# Exploring a nanobody's interface with Mytilus RidA

Here is the target, RidA from Mytilus: MRSVLAVLILACTVQANNHYQSRKSKTPWWRHKPPCIPVTKRIIETDKAPIFNLPFSQAVLAGNTLYLSGQLGIDPVTLKLVPGGIIPETEQIFKNVGAVLEAAGGSMKDVVKVTAFLTDLTEYSSFNAVYMKFFPKKFPARSSCQVVAISQGAQLEIDVIAVIDKC

And here is the starting binder, a nanobody of 116 residues: EVQLVESGGGLVQAGGSLGLSCSASGLDVSIYINGWYRQAPGKQREFVARIYESGRTLYADTVKGRFTISRDNAKNTVYLQMNSLKPEDTAVYYCSSLLGMGEEYWGQGTLVTVSS

Predicted structure:
């Protein structure tokens, strides 16, 4: 009685599983390739941020991801570094970043990554104090490091990645 | 050797017009960012106008609609046409040429005096 019942249960489960699997698909679900979705690339430019005749764009929008060139505390009108060190440089940097984001259809809330290059890490707390005015909560990811020098003798350069969702 | 030489400064009555020229040698104005700045007595140098290699222009708010920057690449010369002049426009006017973020050249300046 036990051996006949065990064989019948096993035979039913094997047949049902084989029948189920053989009906499903000529191509397994794990082998379906997603369709190729082309990624558009658009050059972003605004005269509300510094424009130089150098071989880089202010930003490139690839799909929904915006890659900004590094920004200095440079006044877009004078093309000069703002005086007064890390605090005014940080303010001007984020004005420039905000202008580029706006030109791409985004805002500071769309920033997902910040990379900060400082020439002097003793200025880190002063930088953070201004930084928090522009990112008061839900902070983007951030890397910071000290570098030997930045163009125009700047104390700070900021690199930004944003994701601009057009839903 | 790079030289920028301004000319066309002088005395003019309020409401009048004056054209400044900046003749460049040793650089090609067509690939530089070219600008005009001014410094009034006792004040800091301030931006007036800029022309990019593309022909894009930018003006200080205090001069918009009155001043026009232009460039003649064949003559290697940058111009500033100043109309509807005011006494507040009295200054030494400097031209500049900037390549990238590093190389910037300045002229010696030309005096513009606007009498009331």
């Amino acid at each position: 009685m036990r051996s006949v019942l065990a064989v019948l249960i096993l035979a039913c489960t094997v047949q049902a599983n084989n029948h189920y699997q053989s009906r499903k698909s000529k191509t397994p679900w794990w082998r379906h390739k997603p369709p190729c979705i082309p990624v558009t690339k658009r050059i972003i430019e605004t005269d509300k941020a510094p424009i130089f005749n150098l071989p880089f764009s202010q930003a490139v929008l690839a799909g929904n991801t915006l890659y900004l060139s590094g920004q200095l505390g440079i006044d877009p009108v004078t093309l000069k570094l703002v005086p007064g060190g890390i605090i005014p440089e940080t303010e001007q940097i984020f004005k420039n970043v905000g202008a580029v984001l706006e030109a791409a259809g985004g805002s500071m809330k769309d920033v997902v990554k910040v990379t900060a290059f400082l020439t002097d890490l003793t200025e880190y707390s002063s930088f953070n104090a201004v930084y928090m005015k522009f990112f008061p909560k839900k902070f983007p990811a951030r890397s910071s490091c000290q570098v030997v020098a930045i163009s125009q003798g700047a104390q700070l350069e900021i690199d930004v990645i944003a994701v601009i969702d057009k839903c | 050797e790079v030289q920028l030489v301004e000319s066309g400064g002088g005395l003019v009555q309020a409401g009048g017009s004056l054209g400044l020229s900046c003749s460049a040698s040793g650089l090609d104005v067509s690939i530089y960012i070219n600008g005009w700045y001014r410094q009034a007595p006792g004040k800091q140098r301030e931006f007036v106008a800029r022309i990019y290699e593309s022909g894009r222009t930018l003006y200080a708010d205090t001069v918009k609609g009155r001043f026009t920057i232009s460039r003649d690449n064949a003559k290697n010369t940058v111009y500033l046409q100043m109309n509807s002049l005011k006494p507040e426009d009295t200054a030494v006017y400097y031209c500049s040429s900037l390549l990238g973020m590093g190389e910037e050249y300045w002229g010696q300046g030309t005096l513009v005096t606007v009498s009331s």

We'll number residues sequentially along each chain, without an antibody numbering scheme. Every structure and every effect on binding that follows came from computation, and none from experiment.

The site lay mostly on target loops, around N53. The binder's I31 and G100 made backbone hydrogen bonds to that asparagine, while its I33 and M101 rested against the target's F52 and nearby residues. To one side, the binder's F47, R50 and L98 met the target's V77 and L79. To the other, binder Y52 met target I51. Salt bridges joined binder R56 to target E45, and binder E104 to target K80.

In each round, a script made replacements in the best design so far, which we'll call the parent.

## E53->N

We began in CDR2, with E53->N. This binder glutamate only grazed the target's N53, which happens to share its number.

The variant was predicted to bind about as tightly as the parent, so we kept the parent. The new asparagine did rest against target N53, but apparently neither that contact nor the removal of a negative charge counted for much.

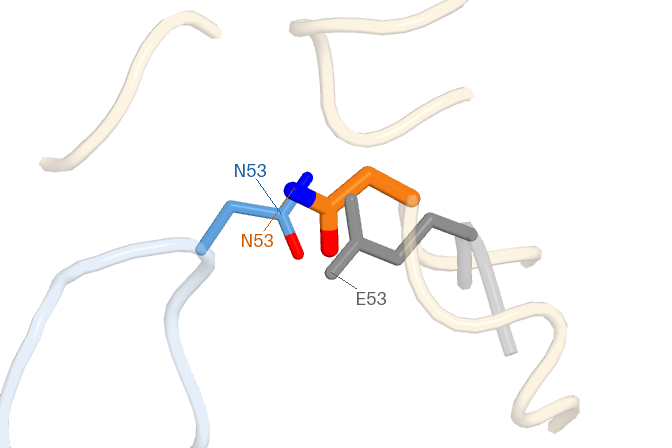
The binder's E53->N beside target N53, with the old side chain in gray, the new one in orange and the target in blue. The close-ups each come from a single predicted structure, whose polar contacts are dashed; the text goes by what most predictions agree on, which may be fewer bonds.

## Y32->F and G100->H

Next came a pair. Y32->F removed the hydroxyl from a CDR1 tyrosine that hardly reached target N53. G100->H added a ring in CDR3, where the glycine made a backbone hydrogen bond to the same residue.

Together, these were predicted to be highly detrimental to binding, and both were dropped. The variant could not be placed reliably on the target. A histidine may crowd a spot where the backbones run close, but this round could not divide the blame.

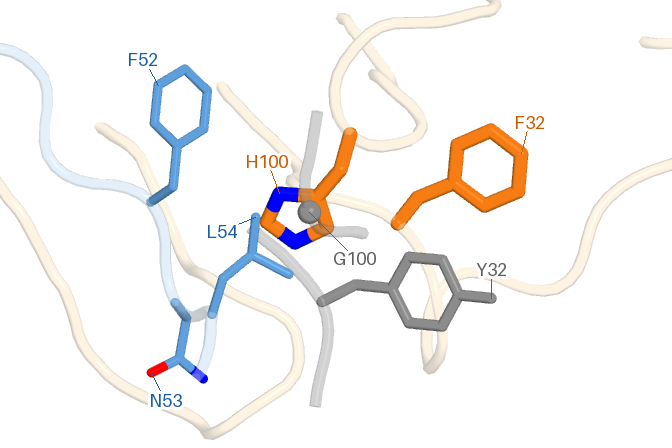
The binder's G100->H and Y32->F, with target F52, N53 and L54.

## Y32->W

Y32->W, on its own, put a larger ring in place of that tyrosine at the fringe of target N53.

Predicted binding went sharply downward, and the parent stayed. No trustworthy model of the complex emerged. So slight an original contact doesn't explain the loss; perhaps the tyrosine helps to shape the binder's own loops.

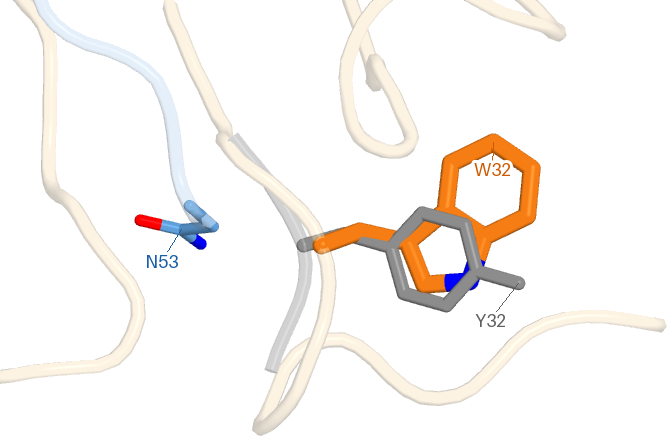
The binder's Y32->W next to target N53.

## I33->F and G100->V

In CDR1, I33->F enlarged a side chain that lay against target F52, N53 and L79. Alongside it, G100->V added a branched side chain at the glycine bonded to target N53.

With this pair, predicted binding weakened greatly, and we kept neither. The binding pose was uncertain. Both replacements added bulk near the same stretch of target, so either could have obstructed the fit.

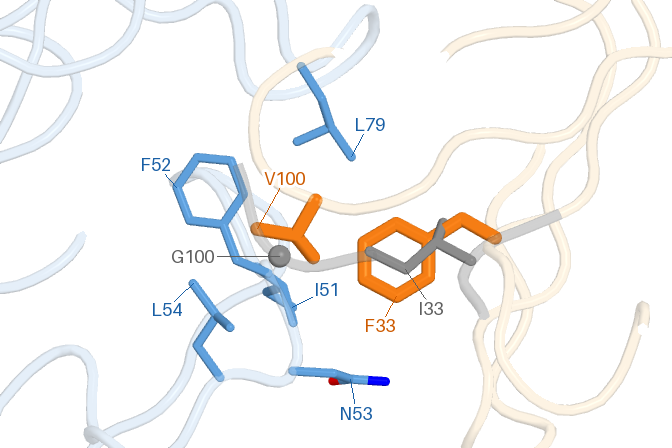
The binder's I33->F and G100->V among target I51, F52, N53, L54 and L79.

## E53->K

E53->K reversed the charge of the CDR2 glutamate that brushed target N53.

The modelled complex was less tightly bound than the parent's, and the lysine was discarded. There was no dependable pose to inspect. Since asparagine had been tolerated, the trouble was probably the lysine's length or positive charge, more than the missing acid.

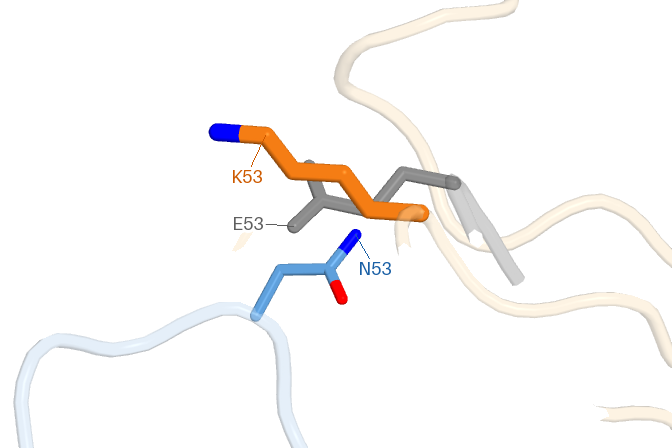
The binder's E53->K near target N53.

## L99->F

Back in CDR3, L99->F exchanged a leucine for an aromatic ring. The leucine had made only glancing contact with target N53.

This replacement was predicted to be beneficial for binding, and the variant became the parent. The phenylalanine now packed against target N53. A flat ring can lie along an asparagine's planar amide, and it plausibly covered surface that leucine had left open.

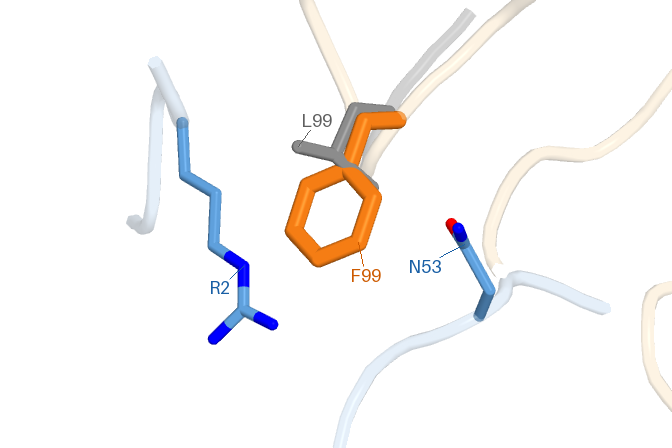
The binder's L99->F, with target R2 and N53.

## Y52->W

Y52->W changed the CDR2 tyrosine that leaned on target I51 and hydrogen-bonded to its backbone.

The direction of predicted binding was upward, so W52 joined F99 in the parent. Tryptophan kept both interactions with target I51 and found no new partner. The contacts alone therefore don't explain the gain, though an indole can still donate a hydrogen bond while offering isoleucine a broader nonpolar face.

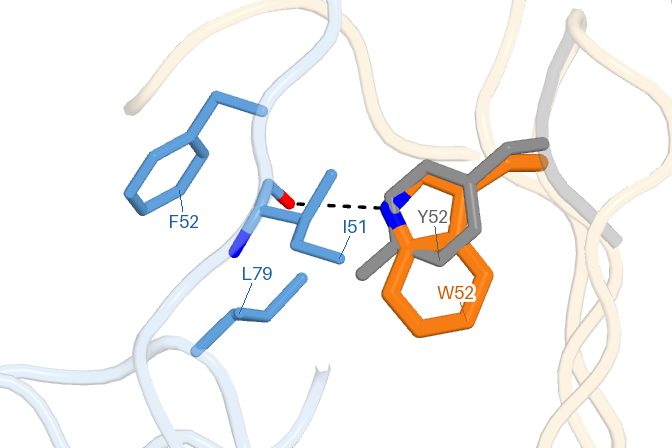
The binder's Y52->W beside target I51, F52 and L79.

## G100->L

G100->L changed the CDR3 glycine by itself, placing a leucine where the backbone bonded to target N53.

With leucine there, predicted binding weakened severely, and the glycine stayed. The complex could not be modelled with confidence. This time the loss belonged to position 100 alone, suggesting that the loop needs glycine's small size or its backbone freedom.

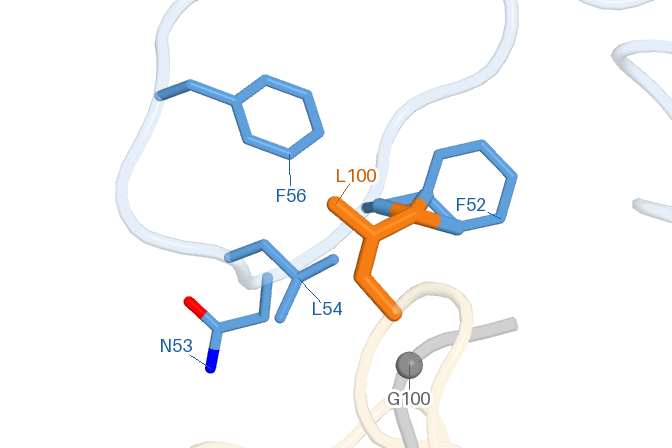
The binder's G100->L, with target F52, N53, L54 and F56.

## G100->M

G100->M offered an unbranched, more flexible side chain at that same backbone link to target N53.

The variant was predicted to bind far less tightly than the parent and was set aside. Methionine kept the hydrogen bond and packed against target N53 and L54, while binder L98 gained contact with target F52. But binder F99 came away from target N53, and binder M101 lost a backbone hydrogen bond that it made to target Q152 in the parent. Making room for methionine seems to have displaced its neighbours.

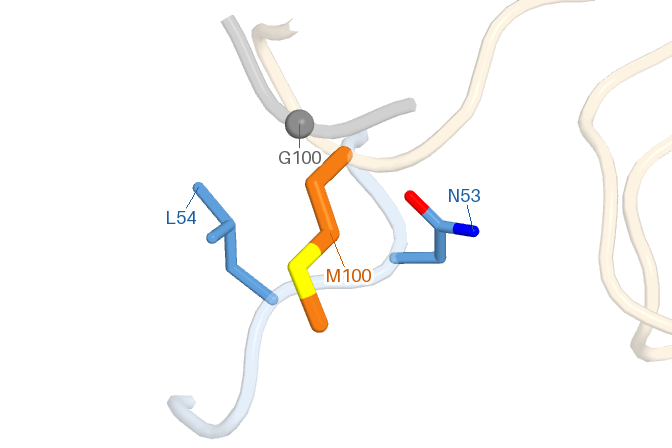
The binder's G100->M against target N53 and L54.

## I33->P

I33->P put proline into CDR1. In this parent, the isoleucine nestled against target F52 and N53.

Proline was expected to be very damaging to binding, so the isoleucine remained. No reliable pose was found. Proline is shorter, restricts the backbone and lacks an amide hydrogen, so it may have disturbed both the packing and the local fold.

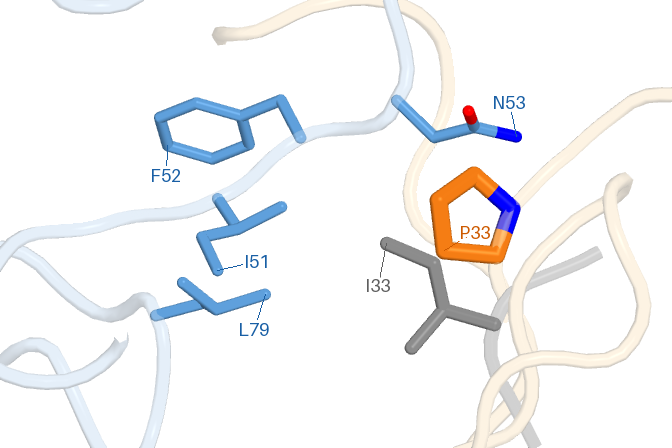
The binder's I33->P, with target I51, F52, N53 and L79.

## G100->A

G100->A made the smallest possible addition, a methyl group, to the glycine bonded to target N53.

Predicted binding moved downward, though less steeply than with leucine or methionine, and the parent stood. The hydrogen bond survived, the alanine touched target L54, and binder I33 regained contact with target L79. Notice that added contacts again came with a poorer result. Even a methyl group appears to strain this close approach.

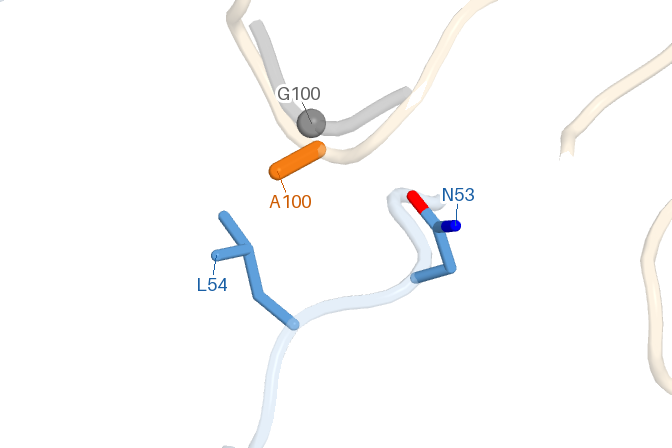
The binder's G100->A beside target N53 and L54.

## E53->H and M101->Y

In CDR2, E53->H replaced a glutamate that by now rested on target N53. In CDR3, M101->Y replaced a methionine that touched target F52, L54 and Q152, with a backbone hydrogen bond to the last.

With these replacements, predicted binding improved, and both entered the parent. The histidine kept the contact with target N53. The tyrosine lost the hydrogen bond but retained the methionine's packing partners and reached target L72, I74 and S151 as well. A ring with a polar tip suits such a largely hydrophobic patch with a polar edge. That makes tyrosine an appealing explanation, but the histidine may have contributed too.

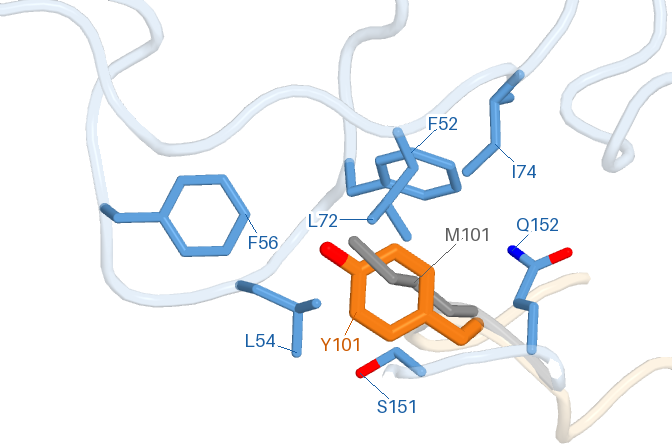
The binder's M101->Y among target F52, L54, F56, L72, I74, S151 and Q152.

## F99->L and Y101->M

F99->L and Y101->M restored the starting residues in CDR3. The phenylalanine had lain on target N53, and the tyrosine had spanned the patch from target F52 to Q152.

The resulting complex was predicted to be much less tightly bound than the parent's, so both rings stayed. Leucine again scarcely met target N53, and methionine reached only target F52 and L54. The shrunken interface probably explained the loss. Binder H53 was still present and did not make up for it, although we can't separate the two reversions.

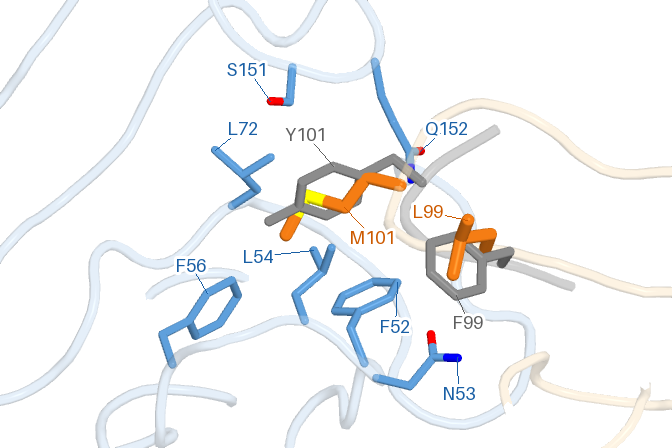
The binder's Y101->M and F99->L, with target F52, N53, L54, F56, L72, S151 and Q152.

## L98->F

L98->F introduced another aromatic ring into CDR3, replacing a leucine that sat against target L79.

Here, phenylalanine was predicted to be strongly detrimental, and it was not retained. The variant's placement on the target was uncertain. The two leucines may already have fitted closely, leaving no room for a wider, rigid ring.

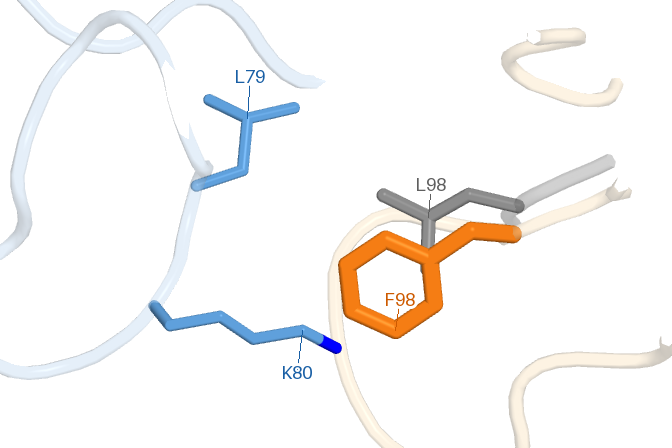
The binder's L98->F near target L79 and K80.

## L98->H and F99->I

L98->H put a polar ring at the binder's contact with target L79, while F99->I put a branched aliphatic side chain at its contact with target N53.

Computed binding took a large step downward, and both were rejected. Without a credible pose, we can only infer why. Histidine is a poor match for a leucine surface, and isoleucine lacks phenylalanine's flat face; either or both could have mattered.

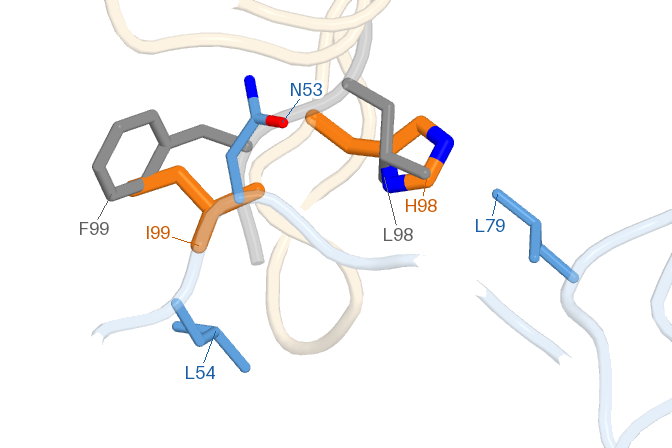
The binder's L98->H and F99->I, with target N53, L54 and L79.

## Y32->N and I33->F

In CDR1, Y32->N shrank the tyrosine that skimmed target N53, and I33->F enlarged the isoleucine lying against target F52 and N53.

With this combination, predicted binding fell steeply, and the parent was unchanged. The model gave no convincing arrangement of the complex. Each position had already proved sensitive to a different replacement, so neither could be singled out.

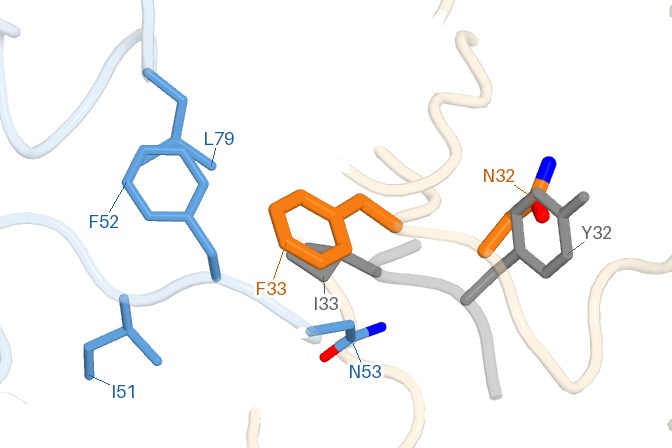
The binder's I33->F and Y32->N beside target I51, F52, N53 and L79.

## F99->Y

F99->Y added a hydroxyl to the CDR3 ring that rested on target N53.

The tyrosine variant was predicted to bind far less tightly than the parent, so phenylalanine stayed. The ring still packed against target N53, and the contacts don't account for the drop. Possibly the hydroxyl was crowded, or was buried without a hydrogen-bonding partner.

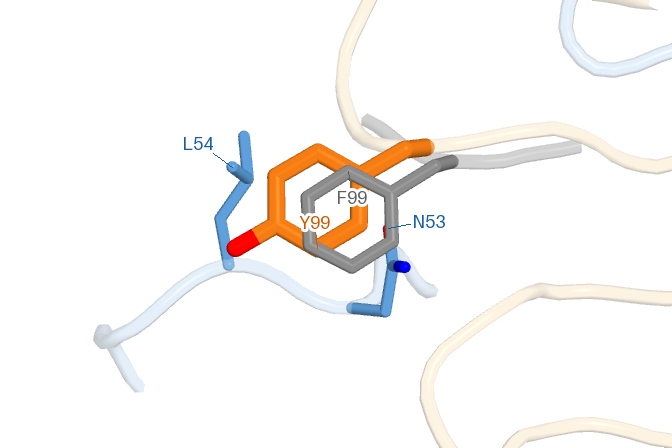
The binder's F99->Y, with target N53 and L54.

## What this target wants from a binder

The best design overall carried Y52->W, E53->H, L99->F and M101->Y. It was predicted to bind far better than the start, with moderate confidence in the modelled interface.

Here is its sequence: EVQLVESGGGLVQAGGSLGLSCSASGLDVSIYINGWYRQAPGKQREFVARIWHSGRTLYADTVKGRFTISRDNAKNTVYLQMNSLKPEDTAVYYCSSLFGYGEEYWGQGTLVTVSS

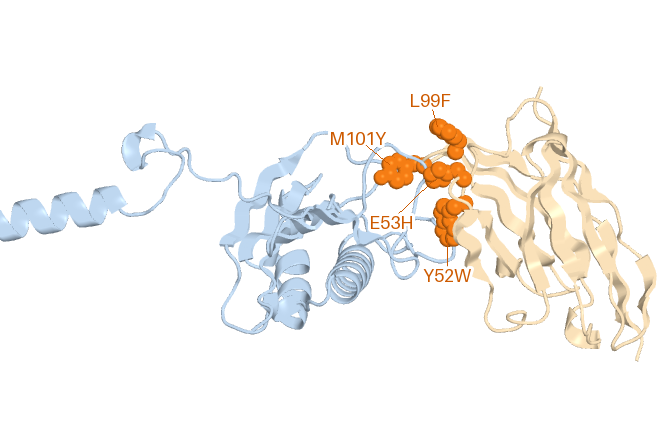
The whole final complex, with the target in pale blue, the binder in pale orange and the side chains that differ from the start as orange spheres.

The predictions favor a binder that closely surrounds the target's N53. The binder's I31 and G100 supply backbone hydrogen bonds, I33 supplies compact aliphatic packing, and position 99 prefers phenylalanine to leucine or tyrosine. Binder position 53 accepts glutamate, asparagine or histidine.

Around that centre, they favor tryptophan at binder position 52, to cover target I51 and bond to its backbone, and leucine at 98, against target L79. Tyrosine at 101 suits the patch around target F52, L54, L72 and I74, though it was gained together with H53. The binder's F47 and R50 hold target V77, its R56 pairs with target E45 and D47, and its E104 pairs with target K80; these contacts were modelled but never tested by replacement.

Finally, the predictions argue against any of the side chains tried in place of the binder's G100, and against rings at 98, lysine at 53, or disturbing Y32 and I33. Aromatic bulk appears to pay only where there is room for it, and extra contacts are no guarantee of better predicted binding.